Designing a nanobody against a bacterial DUF4186 domain-containing protein

Target sequence: MLAHEEWLKIDLFTRIERSDFRMRFVPREADKQYVREKGLSVVQKHAEDFVKKRLAPAHPKNDGKQTPMRGAPKGHPVFLAQHATATCCRGCLEKWHGIPQGRELTEEEQKYVVDVLMKWIKRWQ

Starting nanobody, numbered sequentially rather than by an antibody scheme: DVQLQESGGGLVQAGGSLRLSCAASGSIASMVSSGWWRQAPGKEREFVARIFINGITVLADSVKGRFTISIDSAENTLALQMNRLKPEDTAVYYCFAFNGRKYWGQGTQVTVSS

The predicted pose of the binder on its target:
């Protein structure tokens, strides 16, 4: 398994950081405070639930356009991270992560998405 | 551009094992994902296995429990260990990598005799 530091240097995050659109989804103090107060374990459980219920279905409602663009307090820091990491809809998952549309995400693919989200959120600390 | 070259294919009896390797001209470990697809004569190319950059793997249902995918970072190779092979596993196996662009190898023949 690659060291955490090597993982952070992967081509994916570099591509995200070069996207003007994706870089608009930065945390505000409310998002950082939410993560500090809830803890990473709780935020991860939230991410798992959101990915399973909102993203994983074969044909998510409105192709995942239902992922809100707001972070805390009215939305959720995970939704913000989903837009930043291109894990907000099935079209983005295919384009940026190579995960095909048209079928339910496997449990392994859901775990991959959650790991991407949590590694991105950890960079806010 | 990344070039991919498969090796390790051949003829094997049902129940046997083979290990496929894929050598890459660029860093395979830095790809968002890499994996194996296969194509039997007269059929569409089908997914076999994928490994994501964070080490999570996905296997097609037809090969779960029999095939294992791994990356050797030191050798810069992607491997597919194929156990308990069946005649229906007969196909040309293609190495695949993704980093926003798709890269394919030229394929290696695997033939499983009954």

All structures and binding effects here are computed predictions that would need experiments to confirm them.

1. What is the binding outcome of mutating the binder's phenylalanine 52 to valine? Predicted binding is greatly impaired, so the starting design remains the running best. Phe52, in the CDR2 loop, lies against the target's Ile99, Glu109 and Tyr112, whereas the valine design has no reliable bound arrangement. Valine is also hydrophobic, but is probably too short to cover the same surface.

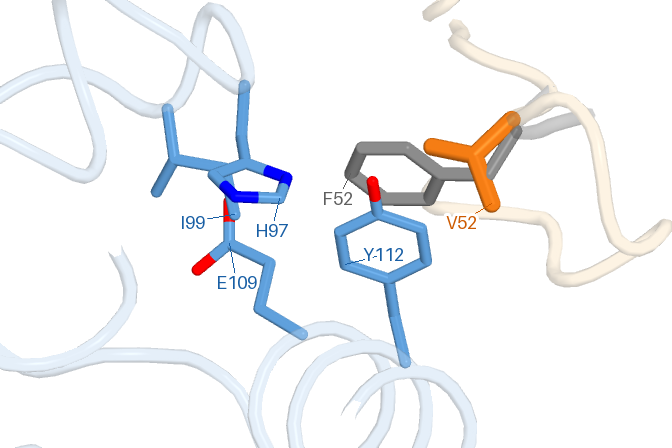
Phenylalanine 52 to valine, overlaid on the earlier pose, with the old side chain gray, the new one orange and target residues His97, Ile99, Glu109 and Tyr112 blue. Only one of the repeated predictions is pictured each time, with dashes for its possible hydrogen bonds; the description keeps to bonds found in a majority of the models.

2. What's the verdict on mutating the binder's phenylalanine 98 to tryptophan? Unfavorable: predicted binding is much weaker than for the running best. Phe98, in CDR3, rests on the target's Trp96, His97 and Gly98, and with tryptophan the nanobody cannot be placed with confidence. The site may lack room for a second, fused ring.

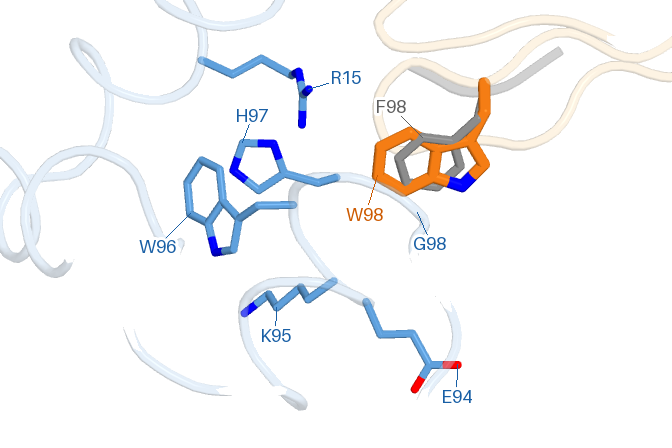
Phenylalanine 98 to tryptophan, with target residues including Trp96, His97 and Gly98.

3. How does mutating the binder's isoleucine 56 to valine affect binding? The effect is neutral: predicted binding is about the same, and isoleucine stays. Ile56, in CDR2, meets the target's Glu108, Lys111 and Tyr112. Valine, one carbon smaller, loses Lys111 but keeps the others, while the binder's Asn54 gains packing against the target's Asp115. The similar branched shape seems to suffice.

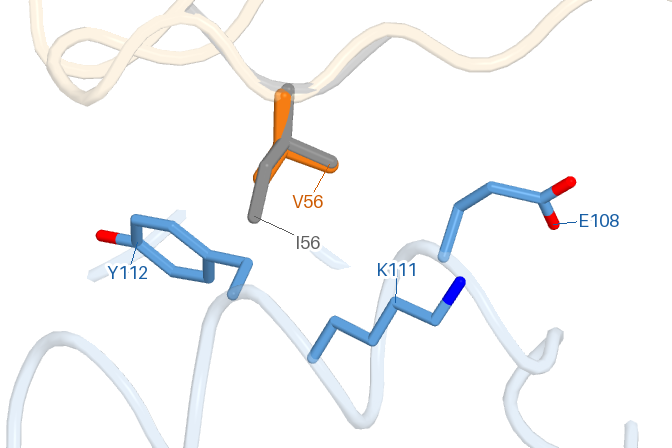
Isoleucine 56 to valine, with target residues Glu108, Lys111 and Tyr112.

4. Is mutating the binder's arginine 50 to tyrosine likely to hurt the interaction? No, it is predicted to help, and this design becomes the running best. Arg50, in CDR2, holds a positive charge near the target's positive Arg103. The neutral tyrosine only grazes the target's Pro100, so relief of repulsion is a plausible part of the gain.

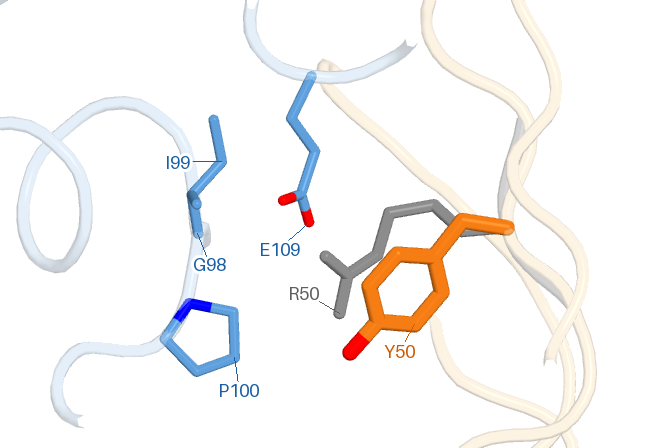
Arginine 50 to tyrosine, with target residues Gly98, Ile99, Pro100 and Glu109.

5. Say we mutate the binder's glycine 100 to leucine: gain, loss or no real change? No real change is predicted, and glycine is retained. Gly100, in CDR3, brushes the target's Arg15 and Lys95, while leucine settles against Arg15 and Trp96. Added hydrophobic contact does not always pay, and the contacts leave the reason unclear here.

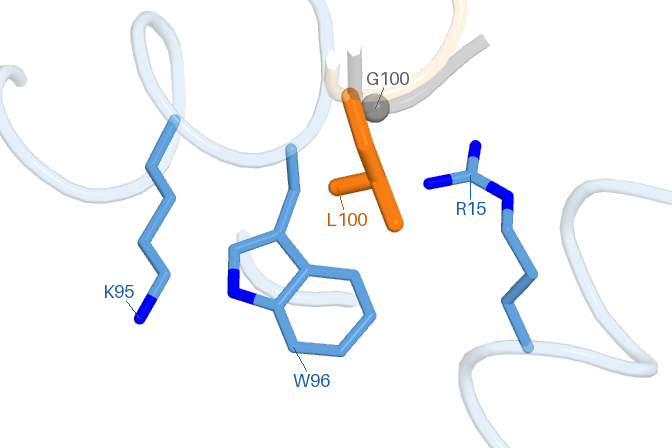
Glycine 100 to leucine, with target residues Arg15, Lys95 and Trp96.

6. After mutating its isoleucine 56 to phenylalanine, how well does the binder bind? Far less well than the running best, by prediction. The ring keeps the target's Lys111 and Tyr112 but loses Glu108. Elsewhere, the binder's Trp37, Phe47 and Val58 pick up the target's Pro100, Arg103 and Glu109, respectively. Since valine is tolerated at position 56, the ring's bulk may be pushing the nanobody into a poorer fit.

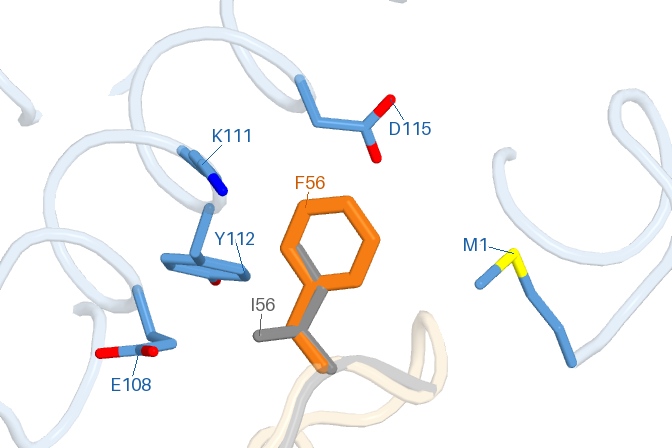
Isoleucine 56 to phenylalanine, with target residues including Glu108, Lys111 and Tyr112.

7. What is the outcome of mutating the binder's isoleucine 56 to valine and valine 58 to aspartate? Predicted binding is severely impaired, and neither mutation is kept. Ile56 normally sits against the target's Glu108, Lys111 and Tyr112, and Val58 skims Thr106, Glu108 and Glu109, but now no convincing complex emerges. Valine 56 alone is harmless in design 3, so suspicion falls on the aspartate, whose negative charge could repel the glutamates.

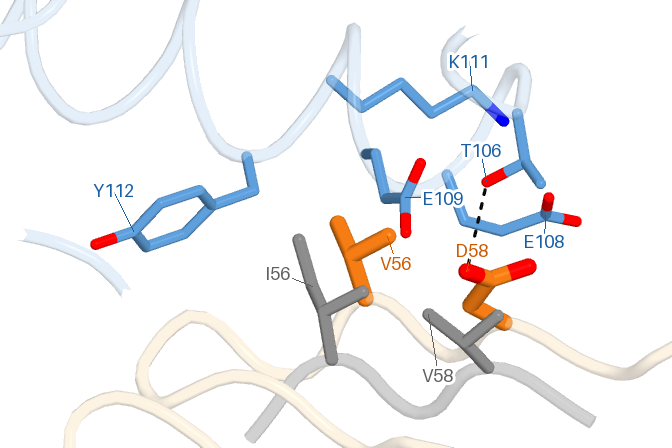
Isoleucine 56 to valine and valine 58 to aspartate, with target residues Thr106, Glu108, Glu109, Lys111 and Tyr112.

8. What's the verdict on mutating the binder's valine 32 to proline and asparagine 54 to leucine? Unfavorable: computed binding is much weaker, with no dependable pose. In the running best, Val32 of CDR1 leans on the target's His97, while Asn54 meets the target's Trp7 and Tyr112 and hydrogen bonds to Asp115. Proline could distort the loop, and leucine's side chain cannot make that bond, so either may be responsible.

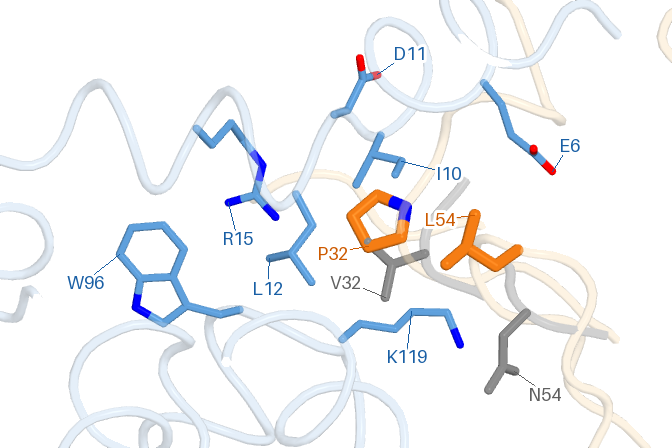
Valine 32 to proline and asparagine 54 to leucine, with target residues including Ile10, Leu12, Trp96 and Lys119.

9. How does mutating the binder's serine 30 to aspartate and asparagine 54 to valine affect binding? Predicted binding suffers badly, and the running best stands. The nanobody's placement becomes uncertain. Ser30, in CDR1, lightly touches the target's Ile10 and Asp11, so aspartate could bring like charges together. Valine also removes the amide that bonds to the target's Asp115, and the two effects cannot be separated.

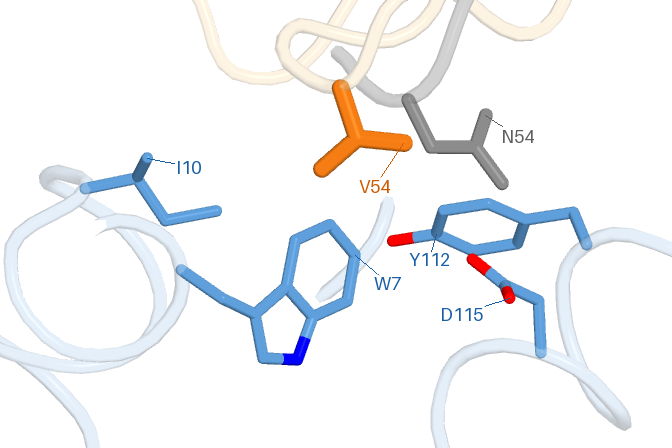
Asparagine 54 to valine, with target residues Trp7, Ile10, Tyr112 and Asp115.

10. Is mutating the binder's tyrosine 50 to serine likely to hurt the interaction? Yes, it is expected to, so tyrosine stays. Serine loses the faint contact with the target's Pro100, finds no lasting replacement, and the nanobody shifts. Both residues are neutral, which suggests that tyrosine offers more than the absence of charge. Its ring may help seat the binder.

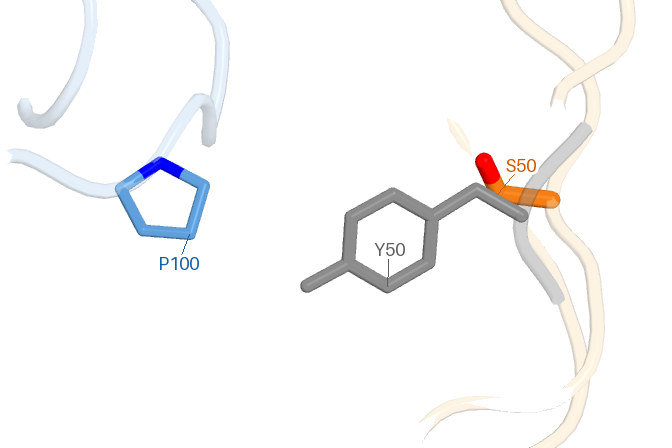
Tyrosine 50 to serine, with target residue Pro100.

11. Say we mutate the binder's serine 30 to tyrosine and tyrosine 50 to arginine: gain, loss or no real change? A predicted loss, so both are dropped. Position 30 trades glancing contact with the target's Ile10 and Asp11 for packing against Leu2, and the binder's Asn54 gains packing with the target's Asp115. Arg50 hydrogen bonds to the target's Gly98 backbone but again sits near Arg103. Renewed repulsion would fit design 4, although Tyr30 may contribute.

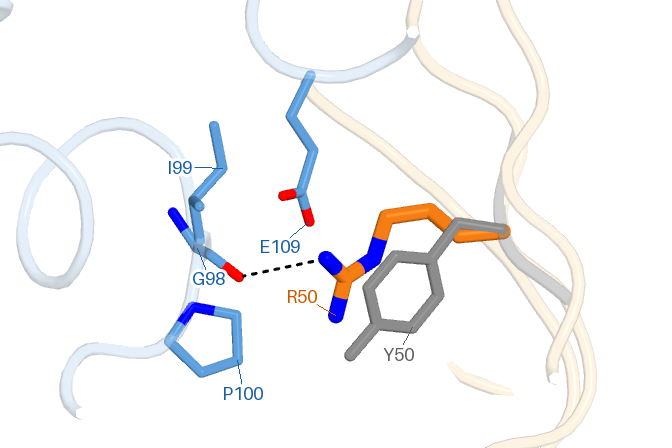
Tyrosine 50 to arginine, with target residues Gly98, Ile99, Pro100 and Glu109.

12. After mutating its glycine 100 to proline, how well does the binder bind? It is expected to bind about as well as the running best, which stays. Proline rests on the target's Trp96, replacing glycine's slight contact with Arg15 and Lys95. With leucine also tolerated, this position seems to need neither glycine's flexibility nor extra packing.

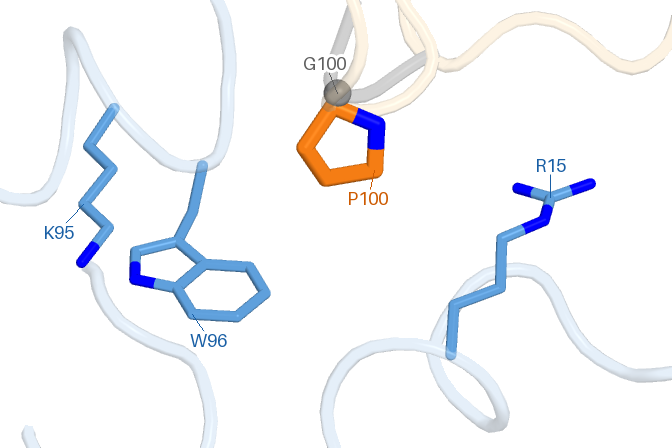
Glycine 100 to proline, with target residues Arg15, Lys95 and Trp96.

13. What is the outcome of mutating the binder's isoleucine 53 to phenylalanine? Predicted binding is greatly improved, giving a new running best. Ile53, in CDR2, contacts the target's Leu2, Trp7 and Ile10. Phenylalanine keeps Ile10 and exchanges the others for Phe13, Tyr112 and Val116, a hydrophobic, partly aromatic patch that a ring probably fills better. The binder's Asn54 loses the target's Trp7, but the target's Asp11 gains hydrogen bonds with the binder's Ser30, including one between backbones, and packing with the binder's Asn99. Some of the benefit may therefore arise in other loops.

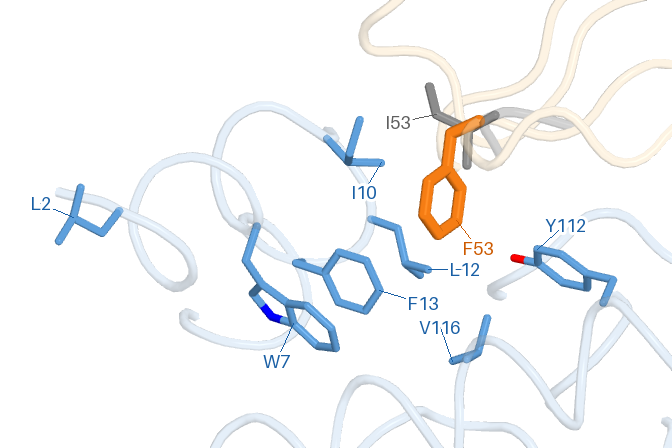
Isoleucine 53 to phenylalanine, with target residues including Trp7, Ile10, Phe13, Tyr112 and Val116.

14. What's the verdict on mutating the binder's serine 33 to glutamine and arginine 101 to lysine? Favorable: predicted binding is stronger, and both join the running best. Ser33, in CDR1, scarcely reaches the target's His97, whereas the longer glutamine hydrogen bonds to the backbone of Gly98. Position 101, in CDR3, has no persistent target contact before or after. The new bond is the likelier explanation, but neither mutation is tested alone.

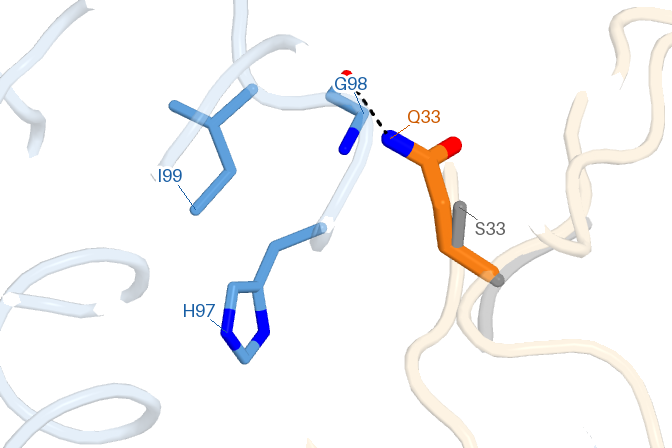
Serine 33 to glutamine, with target residues His97, Gly98 and Ile99.

15. How does mutating the binder's threonine 57 to serine affect binding? Modelled binding is essentially unaltered, and threonine remains. Either residue at this CDR2 position only brushes the target's Glu108, so threonine's extra methyl group appears to contribute little.

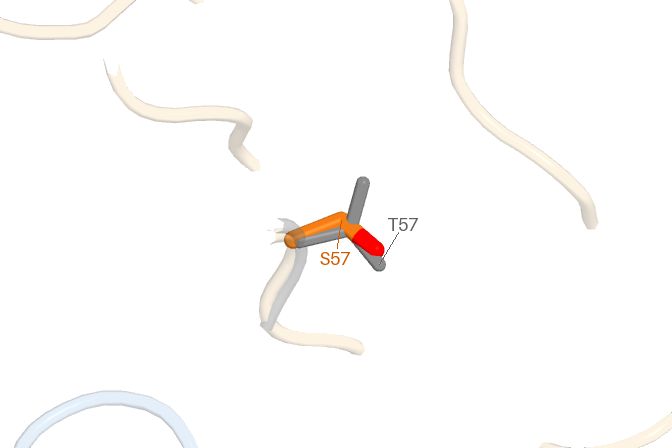
Threonine 57 to serine, with no target residue near enough to be drawn.

16. Is mutating the binder's threonine 57 to tyrosine likely to hurt the interaction? No, it is predicted to stay about the same, and the running best is unchanged. Even tyrosine merely grazes the target's Glu108, suggesting that this side chain points mostly away from the interface. The binder's Gln33 adds a hydrogen bond to the target's His97 backbone, without evident benefit.

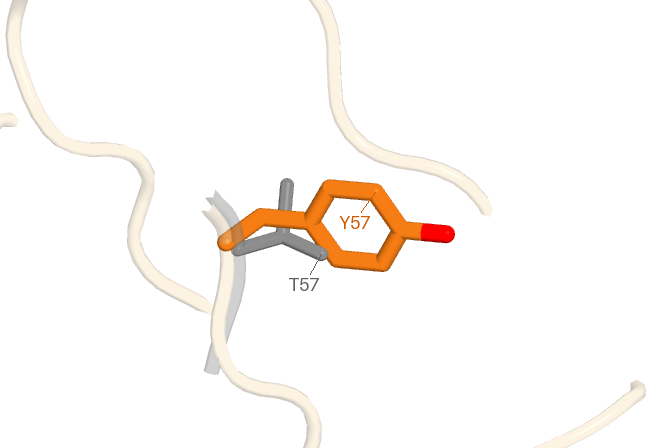
Threonine 57 to tyrosine, with no target residue near enough to be drawn.

17. Say we mutate the binder's asparagine 54 to tyrosine: gain, loss or no real change? A large predicted loss, so asparagine stays. Asn54 lies against the target's Tyr112 and hydrogen bonds to Asp115, and tyrosine gives up both for Trp7 and Lys119. A new salt bridge between the binder's Lys64 and the target's Glu108 does not compensate. This single mutation suggests that the compact amide matters, consistent with designs 8 and 9.

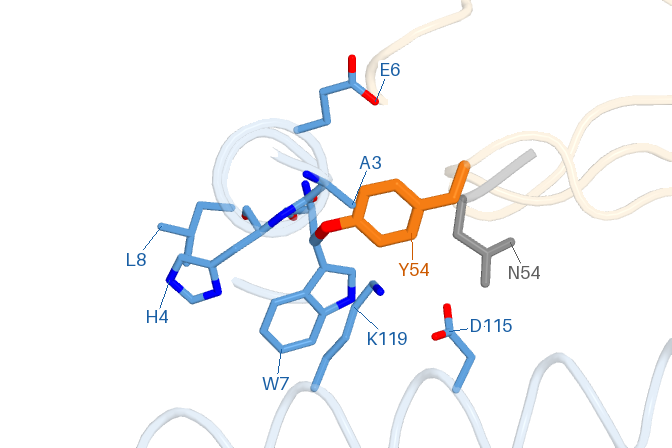
Asparagine 54 to tyrosine, with target residues including Trp7, Asp115 and Lys119.

18. After mutating its phenylalanine 52 to tryptophan and valine 58 to aspartate, how well does the binder bind? Much less well, by prediction, and no trustworthy pose is found. In the running best, Phe52 covers the target's Ile99, Glu109 and Tyr112, and Val58 rests on the target's Thr106. Tryptophan may crowd its site, while aspartate again brings negative charge toward an acidic stretch. Either could cause the loss.

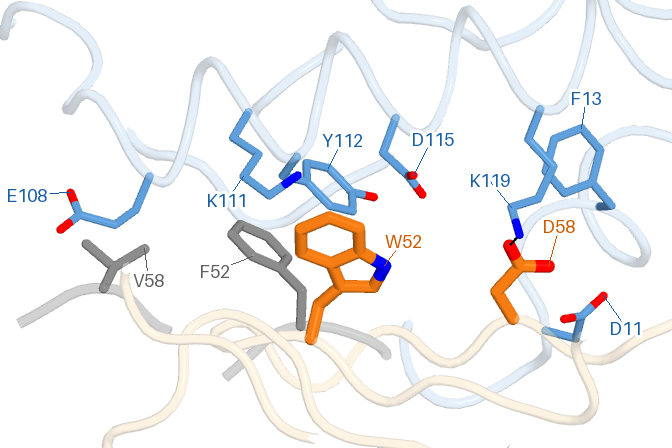
Phenylalanine 52 to tryptophan and valine 58 to aspartate, with target residues including Phe13, Glu108, Lys111 and Tyr112.

19. What is the outcome of mutating the binder's serine 30 to tyrosine and phenylalanine 98 to alanine? Predicted binding is severely impaired, and neither is carried forward. Tyr30 lies against the target's Lys9 and forfeits serine's hydrogen bonds to Asp11. Ala98 loses the ring's contacts with the target's Trp96, His97 and Gly98. Both losses plausibly matter, and new packing of the binder's Trp37 on the target's Pro100 does not rescue the design.

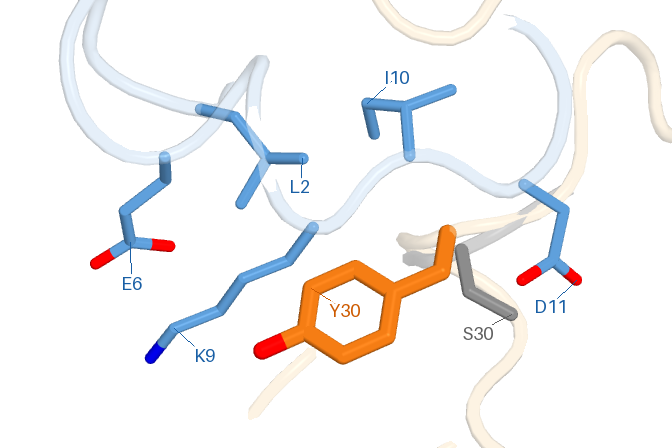
Serine 30 to tyrosine, with target residues including Lys9, Ile10 and Asp11.

The best overall is design 14, which is predicted to bind far better than the start and has a confidently modelled interface. It carries arginine 50 to tyrosine, isoleucine 53 to phenylalanine, serine 33 to glutamine and arginine 101 to lysine.

Final sequence: DVQLQESGGGLVQAGGSLRLSCAASGSIASMVQSGWWRQAPGKEREFVAYIFFNGITVLADSVKGRFTISIDSAENTLALQMNRLKPEDTAVYYCFAFNGKKYWGQGTQVTVSS

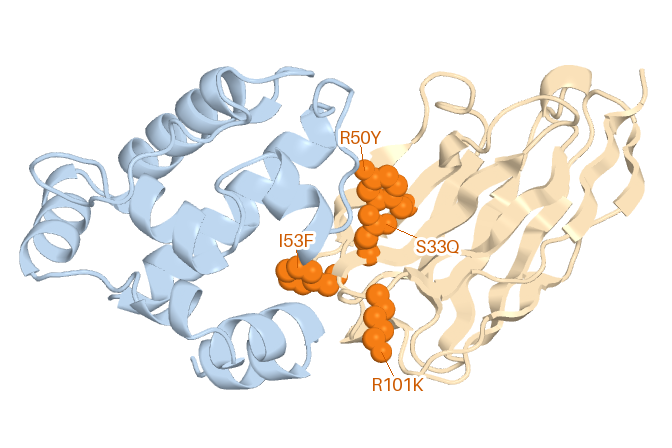
The whole final complex, with the target pale blue, the binder pale orange and side chains that differ from the start as orange spheres.

Against this target, the predictions favor an interface carried by binder phenylalanines: Phe52 on the target's Ile99, Glu109 and Tyr112, Phe53 on its Ile10, Phe13, Tyr112 and Val116, and Phe98 on its Trp96 to Gly98 stretch. A modest branched side chain, isoleucine or valine, suits binder position 56. Tyrosine is preferred to arginine or serine at position 50, where in the final model it hydrogen bonds to the target's Arg103 and Glu109.

Around this core, the predictions favor neutral hydrogen bonding side chains on the binder: Asn54 for the target's Asp115 and, on evidence from paired mutations only, Ser30 for its Asp11 and Gln33 for its Gly98 backbone. Binder positions 57 and 100 tolerate the substitutions tried but gain nothing. The predictions argue against shrinking Phe52, enlarging Phe98, replacing Asn54, and placing a ring at 56 or a positive charge at 50. Less directly, they also disfavor a negative charge at 58, beside the target's glutamates.